# Designing a nanobody against a RovC-like domain

The target is the T6SS transcription factor RovC-like DNA binding domain-containing protein from Mesorhizobium, possibly just one domain of it.

Target sequence: MEYRAVTKVTTKPGIKEEVPWSDSLTTYDKQHFTTYMRLLDAAADDASREEIAQGILGIDPVQEPERAQKAVRSHLDRANWMVTTGYKEVTTGYKELFAG

Starting nanobody: QLQLQESGPGLVKPSETLSLTCTVSGGSSSILNYRLGWIRQPPGKGLEWIGHILGRDFTIYNPSLENRVTISVDTSKNQFSLKLSSVTAADTAVYYCARLGYGEDGLPYVAYRGQGTLVTVSS

The two are predicted to dock like this:
């Protein structure tokens, strides 16, 4: 039994400016599922793209305005595809992938 | 601002289906854009997540309940519903409909919820 009680080192996968796009789930999608869900929830609450960039993607919209805009747009487009179309295009195991 | 109101019978007989509706109002976008779900609190116990829906049919359910639970949405009425089949006394609880979100840790949290409605499973 492995014990990790007091120190947790997390290596977050890097946020890409352009989300890798495919007609099926990618490794990037699996690694960033929570990011996509938080991004959709924030957009539904009328968060600005700058707020999403900084609060969810970790991109400073003042220092990197073009990267922030592109990353927010590509991630929003991919997240919307996943919950509307991608969900329907994959196997029955899709819900197990997104179950917490 | 988003407002949520539960409705449905407060008494359900064992083996029957518990059915609740939540009316959603005050939001700035379509009901399909909100992550909407159900939680419950059995007497003397903590909150238990039941499940949630995003869009028309993207649902995620608590594995302990998934064989008995259905969550669906009716956009024409701005409502979403819970059906929990084959109830027993263990399903007696206060049921809340809620707007849910995800935290940075990947765990769901309650952003807004209704007042709750007590459902008693009894003969």
């Amino acid at each position: 039994m492995e014990y990790r009680a007091v120190t947790k080192v997390t290596t977050k996968p890097g946020i890409k400016e352009e989300v890798p796009w495919s007609d099926s789930l990618t490794t990037y999608d699996k690694q960033h599922f929570t990011t996509y869900m938080r991004l959709l929830d924030a957009a539904a609450d009328d968060a600005s793209r700058e707020e999403i960039a900084q609060g969810i993607l970790g991109i400073d919209p003042v220092q990197e305005p073009e990267r922030a805009q592109k990353a927010v747009r590509s991630h929003l487009d991919r997240a919307n595809w996943m919950v509307t179309t991608g969900y329907k295009e994959v196997t029955t195991g899709y819900k197990e992938l997104f179950a917490g | 601002q988003l407002q949520l109101q539960e409705s449905g019978p407060g008494l359900v007989k064992p083996s029957e289906t518990l059915s609740l509706t939540c009316t959603v109002s005050g939001g700035s976008s379509s009901i399909l854009n909100y992550r909407l779900g159900w939680i419950r609190q059995p007497p003397g116990k903590g909150l238990e997540w039941i499940g949630h829906i995003l869009g028309r049919d993207f649902t995620i359910y608590n594995p302990s309940l998934e064989n008995r639970v259905t969550i669906s949405v009716d956009t024409s009425k701005n409502q979403f519903s819970l059906k929990l089949s084959s109830v027993t006394a263990a399903d007696t609880a206060v049921y809340y409909c809620a707007r849910l979100g995800y935290g940075e840790d990947g765990l769901p949290y309650v952003a807004y919820r209704g007042q709750g409605t007590l459902v008693t499973v009894s003969s």

Numbering runs sequentially along each chain, without an antibody scheme. The starting site on the target is largely helical, combining charged residues (R38, D41, D45, D46) with nonpolar and aromatic ones (M37, A44, V83, Y87, Y94, F98). All three binder loops, CDR1 to CDR3, reach it. Every structure and binding effect here is computed, not measured.

## 1. Y102D and G103Y

When it comes to Y102D with G103Y in CDR3, predicted binding gets far worse than for the parent, our best design so far. Binder Y102 originally rests against target M37 and hydrogen-bonds through its backbone to D41, while G103 grazes target T34 and R38. The variant cannot be placed reliably. Charge repulsion or crowding could be responsible.

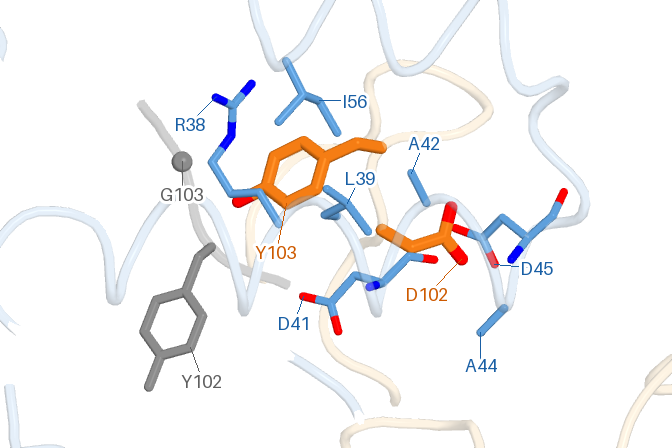
Y102D and G103Y overlaid on the parent's pose near target R38, D41 and D45, with old side chains gray, new ones orange and target residues blue. Dashes in these pictures mark polar contacts in a single prediction; some don't hold up in repeat predictions, and the text doesn't count them.

## 2. S28H

The S28H variant's predicted binding parallels the parent's. This CDR1 serine hydrogen-bonds to target D46, which histidine only brushes, so the bond appears dispensable. The parent stays.

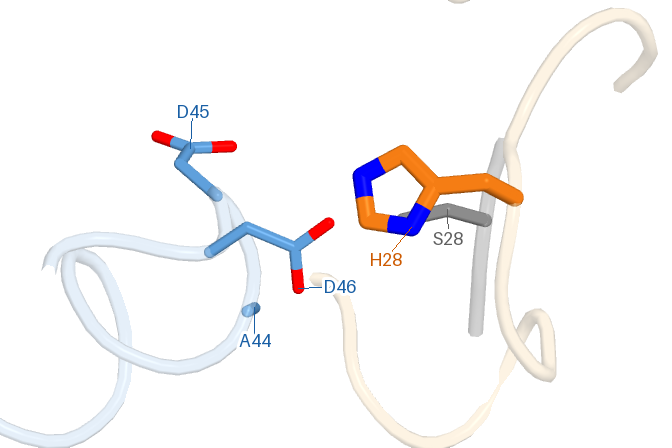
S28H beside target A44, D45 and D46.

## 3. S28P

Taken alone, S28P is expected to bind about as tightly as the parent. Proline replaces the hydrogen bond with packing against target D46, again suggesting a tolerant position. Serine is kept.

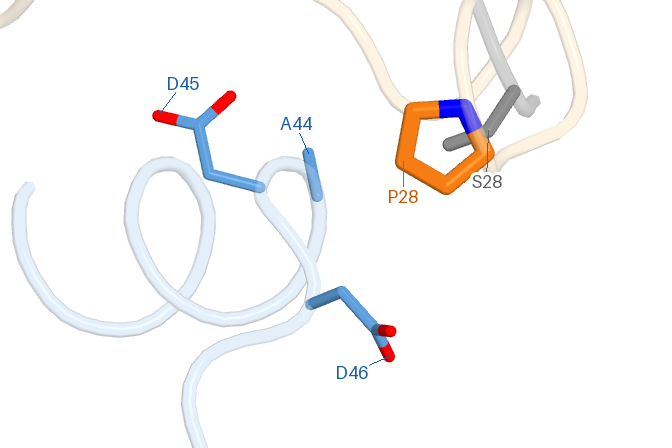
S28P beside target A44, D45 and D46.

## 4. N33S

For N33S in CDR1, the computed verdict is inconsequential. Asparagine skims target A44 and the smaller serine settles against it, without evident benefit. The change is not kept.

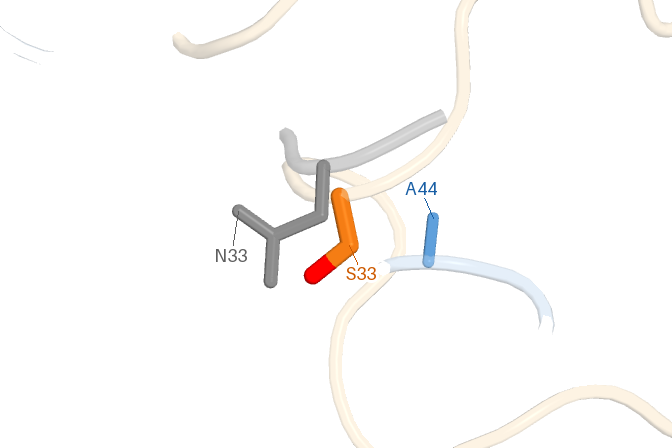
N33S next to target A44.

## 5. R99H

With R99H in CDR3, predicted binding gets worse. Arginine forms a salt bridge with target D45 and a hydrogen bond to the backbone of D41. Histidine, shorter and mostly neutral, probably cannot replace these, though the variant's pose is uncertain.

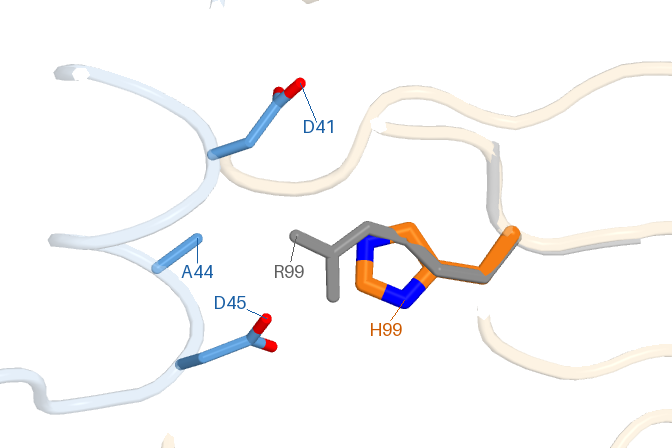
R99H overlaid on the parent's pose near target D41, A44 and D45.

## 6. L54D

The L54D variant underperforms the parent in modelled binding. This CDR2 leucine lies against target V83, and with aspartate no dependable pose emerges. A charge plausibly suits this greasy contact poorly.

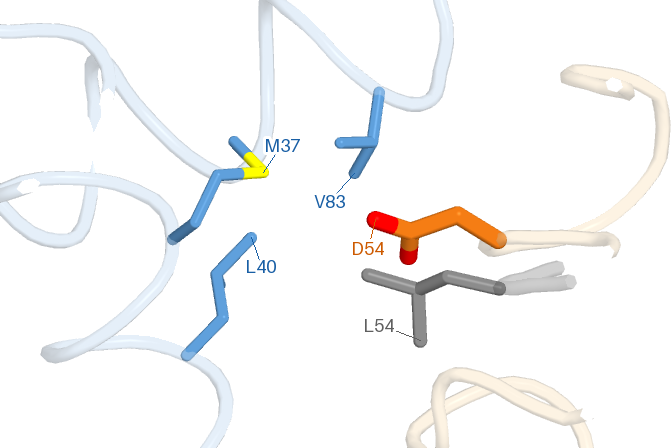
L54D near target M37, L40 and V83.

## 7. L54I

On its own, L54I is predicted to bind less tightly than the parent. The contact with target V83 can no longer be confirmed, as the placement is unclear. Isoleucine is also hydrophobic but branches nearer the backbone, so shape seems to matter too.

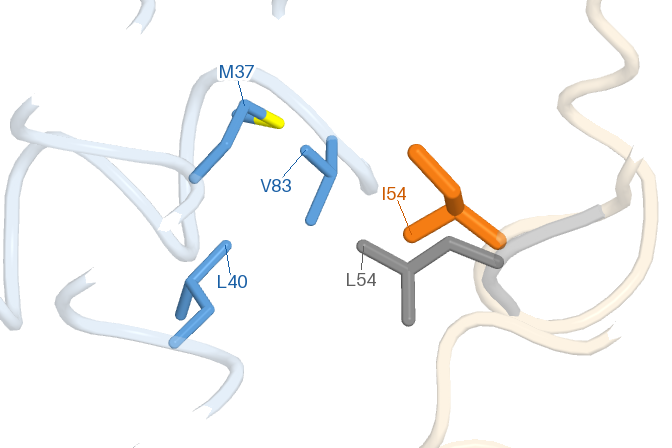
L54I overlaid on the parent's pose near target M37, L40 and V83.

## 8. S28K and F58D

For S28K with F58D, the computed verdict is detrimental. In the parent, S28 bonds to target D46, and F58 in CDR2 nestles among target V83, Y87, Y94 and F98. The variant's arrangement is unresolved. Given the earlier tolerance at position 28, losing the ring is the likelier cause, but neither change is isolated.

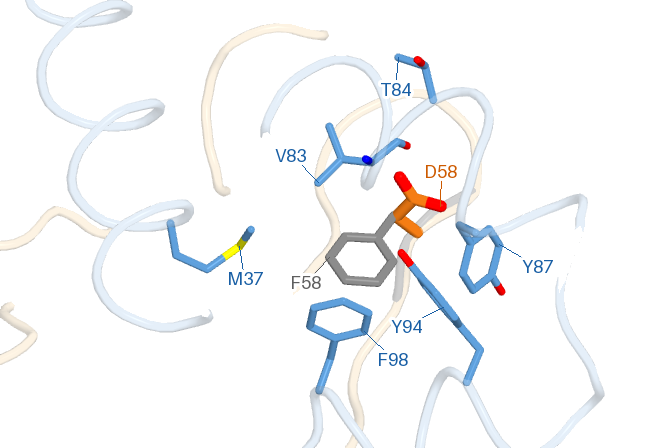
F58D overlaid on the parent's pose among target V83, Y87, Y94 and F98.

## 9. L54F and F58I

Turning to L54F with F58I, predicted binding gets worse. Both original residues lean on target V83, and their replacements yield no trustworthy pose. Keeping this pair hydrophobic is apparently not enough.

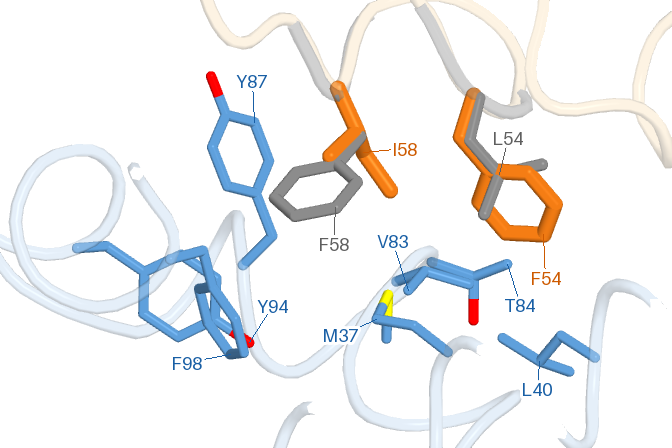
L54F and F58I overlaid on the parent's pose near target M37, V83 and Y87.

## 10. S29V

The S29V variant's predicted binding falls below the parent's. This CDR1 serine hardly reaches target A44, and valine leaves the pose in doubt. So faint a contact does not explain the loss.

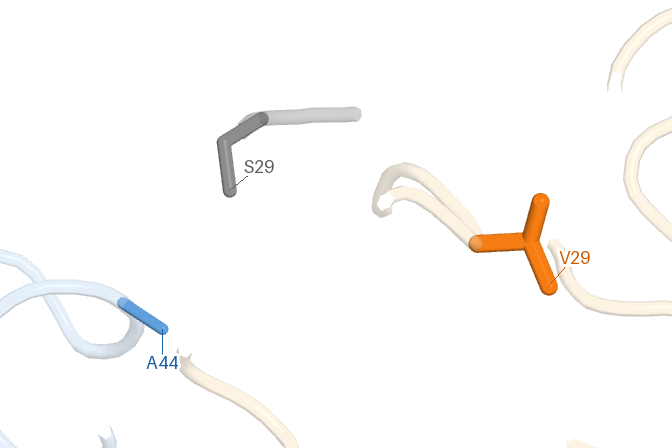
S29V overlaid on the parent's pose near target A44.

## 11. Y34Q and Y102F

Taken together, Y34Q and Y102F are expected to weaken binding. In the parent, Y34 in CDR1 meets target A44, and Y102 meets target M37 and D41. The variant has no reliable placement. Either the lost ring at 34 or the lost hydroxyl at 102 could matter.

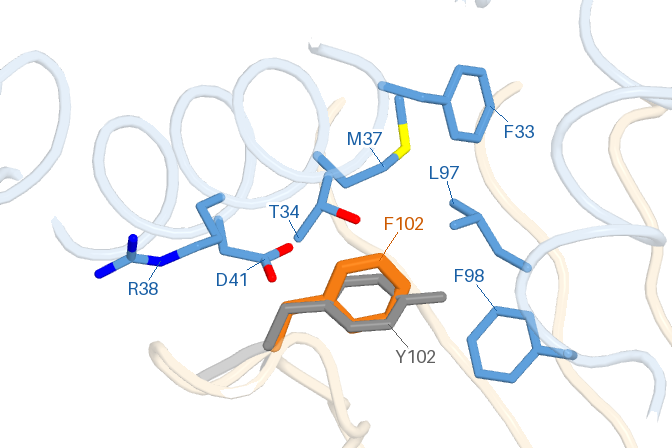
Y102F near target M37, R38 and D41.

## 12. D57R

For D57R in CDR2, the computed verdict is beneficial. Aspartate hydrogen-bonds through its backbone to target Y87, whereas arginine forms a salt bridge with target D41. A long, positive side chain plausibly suits this acidic patch.

The pose also shifts. Binder F58 trades target F98 for M37, framework W49 picks up target F98, and binder I60 meets target T91. Binder R99 and Y102 lose their hydrogen bonds to target D41. This variant replaces the starting design as parent.

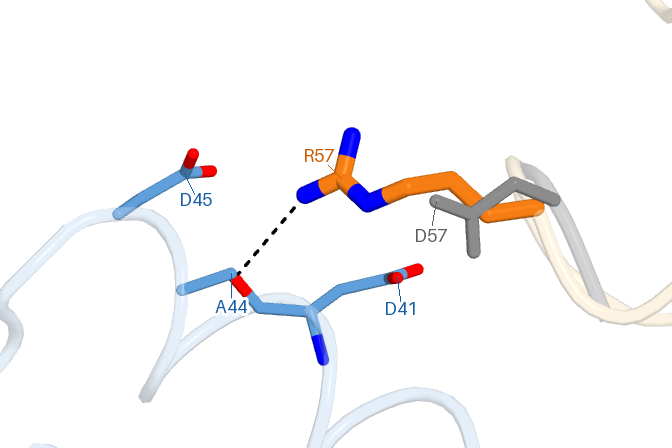
D57R near target D41, A44 and D45, with the old binder overlaid on the new pose.

## 13. N33D

Now, with N33D, predicted binding gets better. Old and new side chains alike only graze target T34, so the local contacts do not explain the gain. The added negative charge or an accompanying shift in pose may contribute. The parent now carries D57R and N33D.

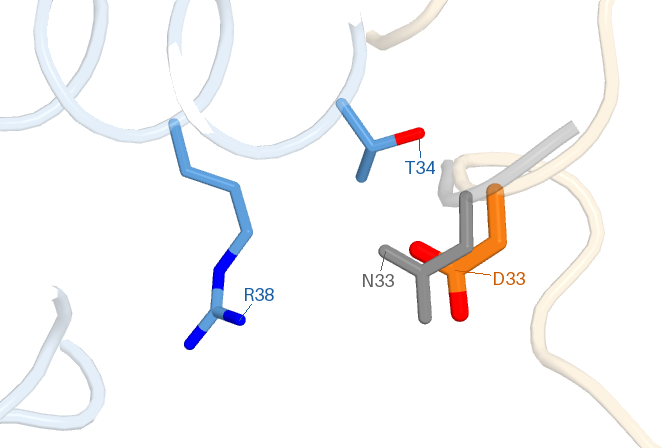
N33D near target T34 and R38.

## 14. Y102F

The Y102F variant underperforms this parent in modelled binding. Tyrosine now sits against target K30, F33 and Y94. Phenylalanine keeps these and adds V90, so lost packing is no explanation. The hydroxyl seems useful in a way the contacts do not reveal.

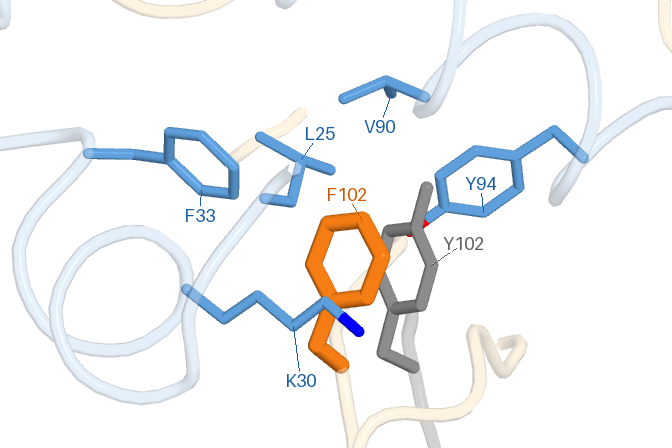
Y102F among target K30, F33, V90 and Y94.

## 15. R56G

Taken alone, R56G in CDR2 is predicted to bind far less tightly than the parent. Arginine lightly touches target D41, while glycine makes no lasting contact. Binder R57 gains packing against D41, but F58 loses target Y87. Glycine's flexibility may unsettle the loop that presents both residues.

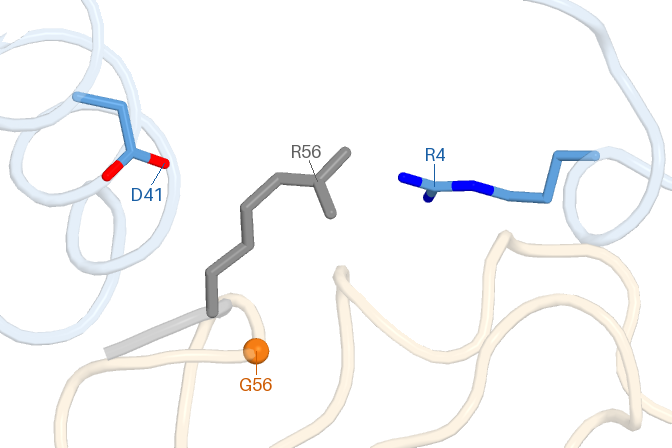
R56G near target R4 and D41.

## 16. Y102W

For Y102W, the computed verdict is strongly detrimental. Tyrosine's fit against target K30, F33 and Y94 gives way to an uncertain pose. The larger ring may be awkward to accommodate in this loop.

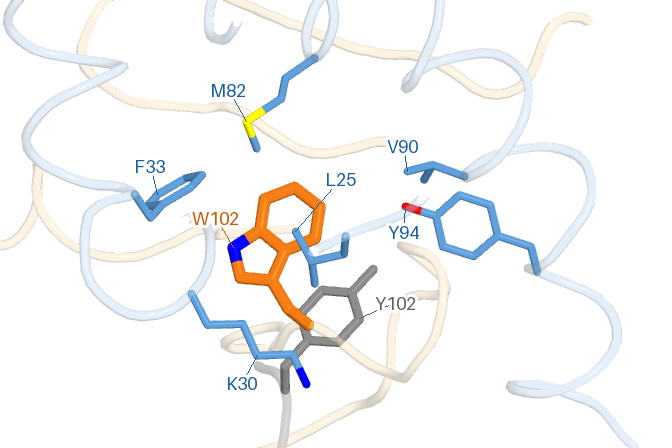
Y102W among target K30, F33, V90 and Y94.

## 17. Y102W and E104D

When Y102W comes with E104D, predicted binding gets worse. Tryptophan keeps tyrosine's partners and adds target L25 and V90, while binder P108 gains target L97. More contact evidently need not help. The loss is milder than with Y102W alone, hinting that E104D compensates indirectly, since neither acid at 104 holds a steady target contact.

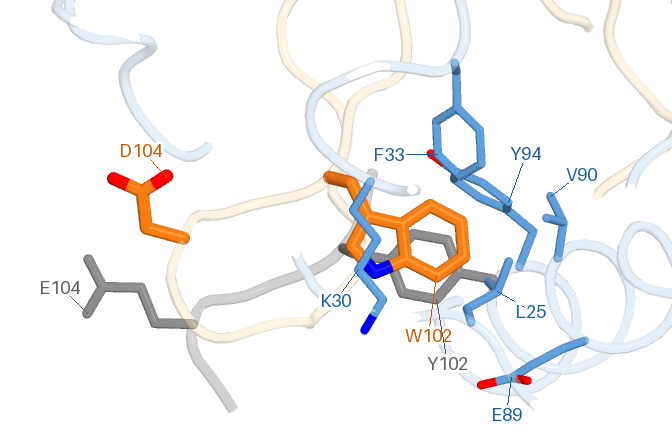
Y102W and E104D with target L25, K30, F33, V90 and Y94.

## 18. R35S and G106S

The variant with R35S and G106S far outperforms the parent in predicted binding. In CDR1, R35 lies against target F33 and Y94, whereas serine merely brushes T34. In CDR3, S106 keeps glycine's backbone hydrogen bond to target K30 and adds a hydrogen bond to T27.

Elsewhere, binder D33 gains packing against target R38, R56 a backbone hydrogen bond to target D41, and R57 a salt bridge with target D45. Binder F58, I60 and N62 lose target M82, Y87 and K95, respectively. Removing a bulky charge from the aromatic surface may help, as may the new hydroxyl at 106, but their effects cannot be separated. Both changes are kept.

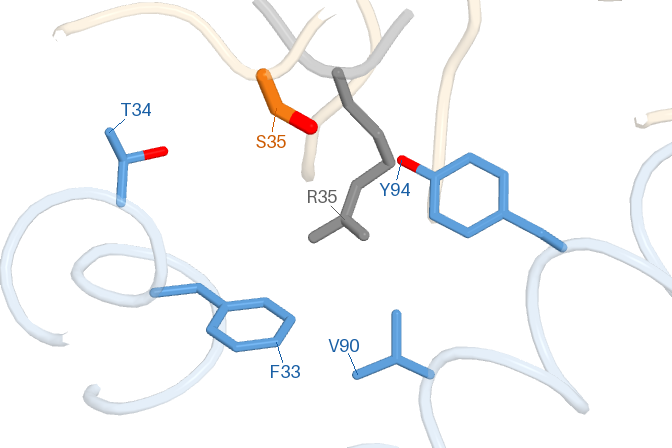
R35S near target F33, T34, V90 and Y94.

## What the target wants

The best design carries N33D, R35S, D57R and G106S. It is predicted to bind far better than the start, with a confidently modelled interface.

Final sequence: QLQLQESGPGLVKPSETLSLTCTVSGGSSSILDYSLGWIRQPPGKGLEWIGHILGRRFTIYNPSLENRVTISVDTSKNQFSLKLSSVTAADTAVYYCARLGYGEDSLPYVAYRGQGTLVTVSS

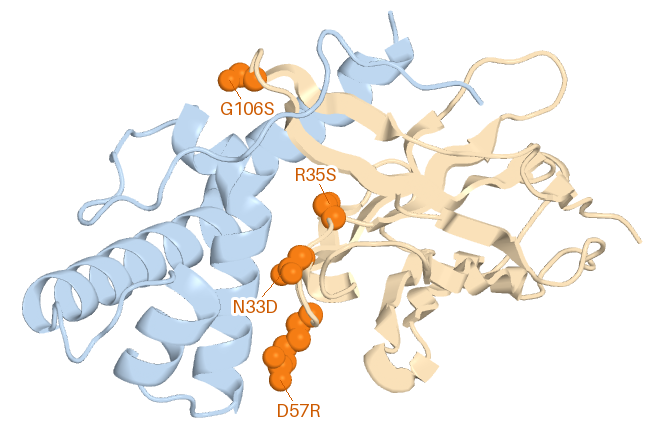
The final complex, with the target pale blue, the binder pale orange and side chains that differ from the start as orange spheres.

The predictions favor complementary charges beside a hydrophobic center. Positive R57 pairs with target D41 and D45, and negative D33 with target R38. Leucine at 54 and phenylalanine at 58 cover target F33 and M37, with the ring also reaching V83 and Y87. Nonpolar framework residues I39, L47 and W49 gather around target F98.

In CDR3, the predictions favor tyrosine at 102, against target K30, and a serine at 106 that bonds to target T27, the latter tested only alongside a small serine at 35. Position 28 appears tolerant in the starting pose.

They disfavor aspartate or isoleucine at 54, glycine at 56, phenylalanine or tryptophan at 102 and, at least in the starting pose, histidine at 99 and valine at 29. Paired changes that remove the ring at 34 or 58, or put aspartate at 102 with tyrosine at 103, are also predicted to weaken binding.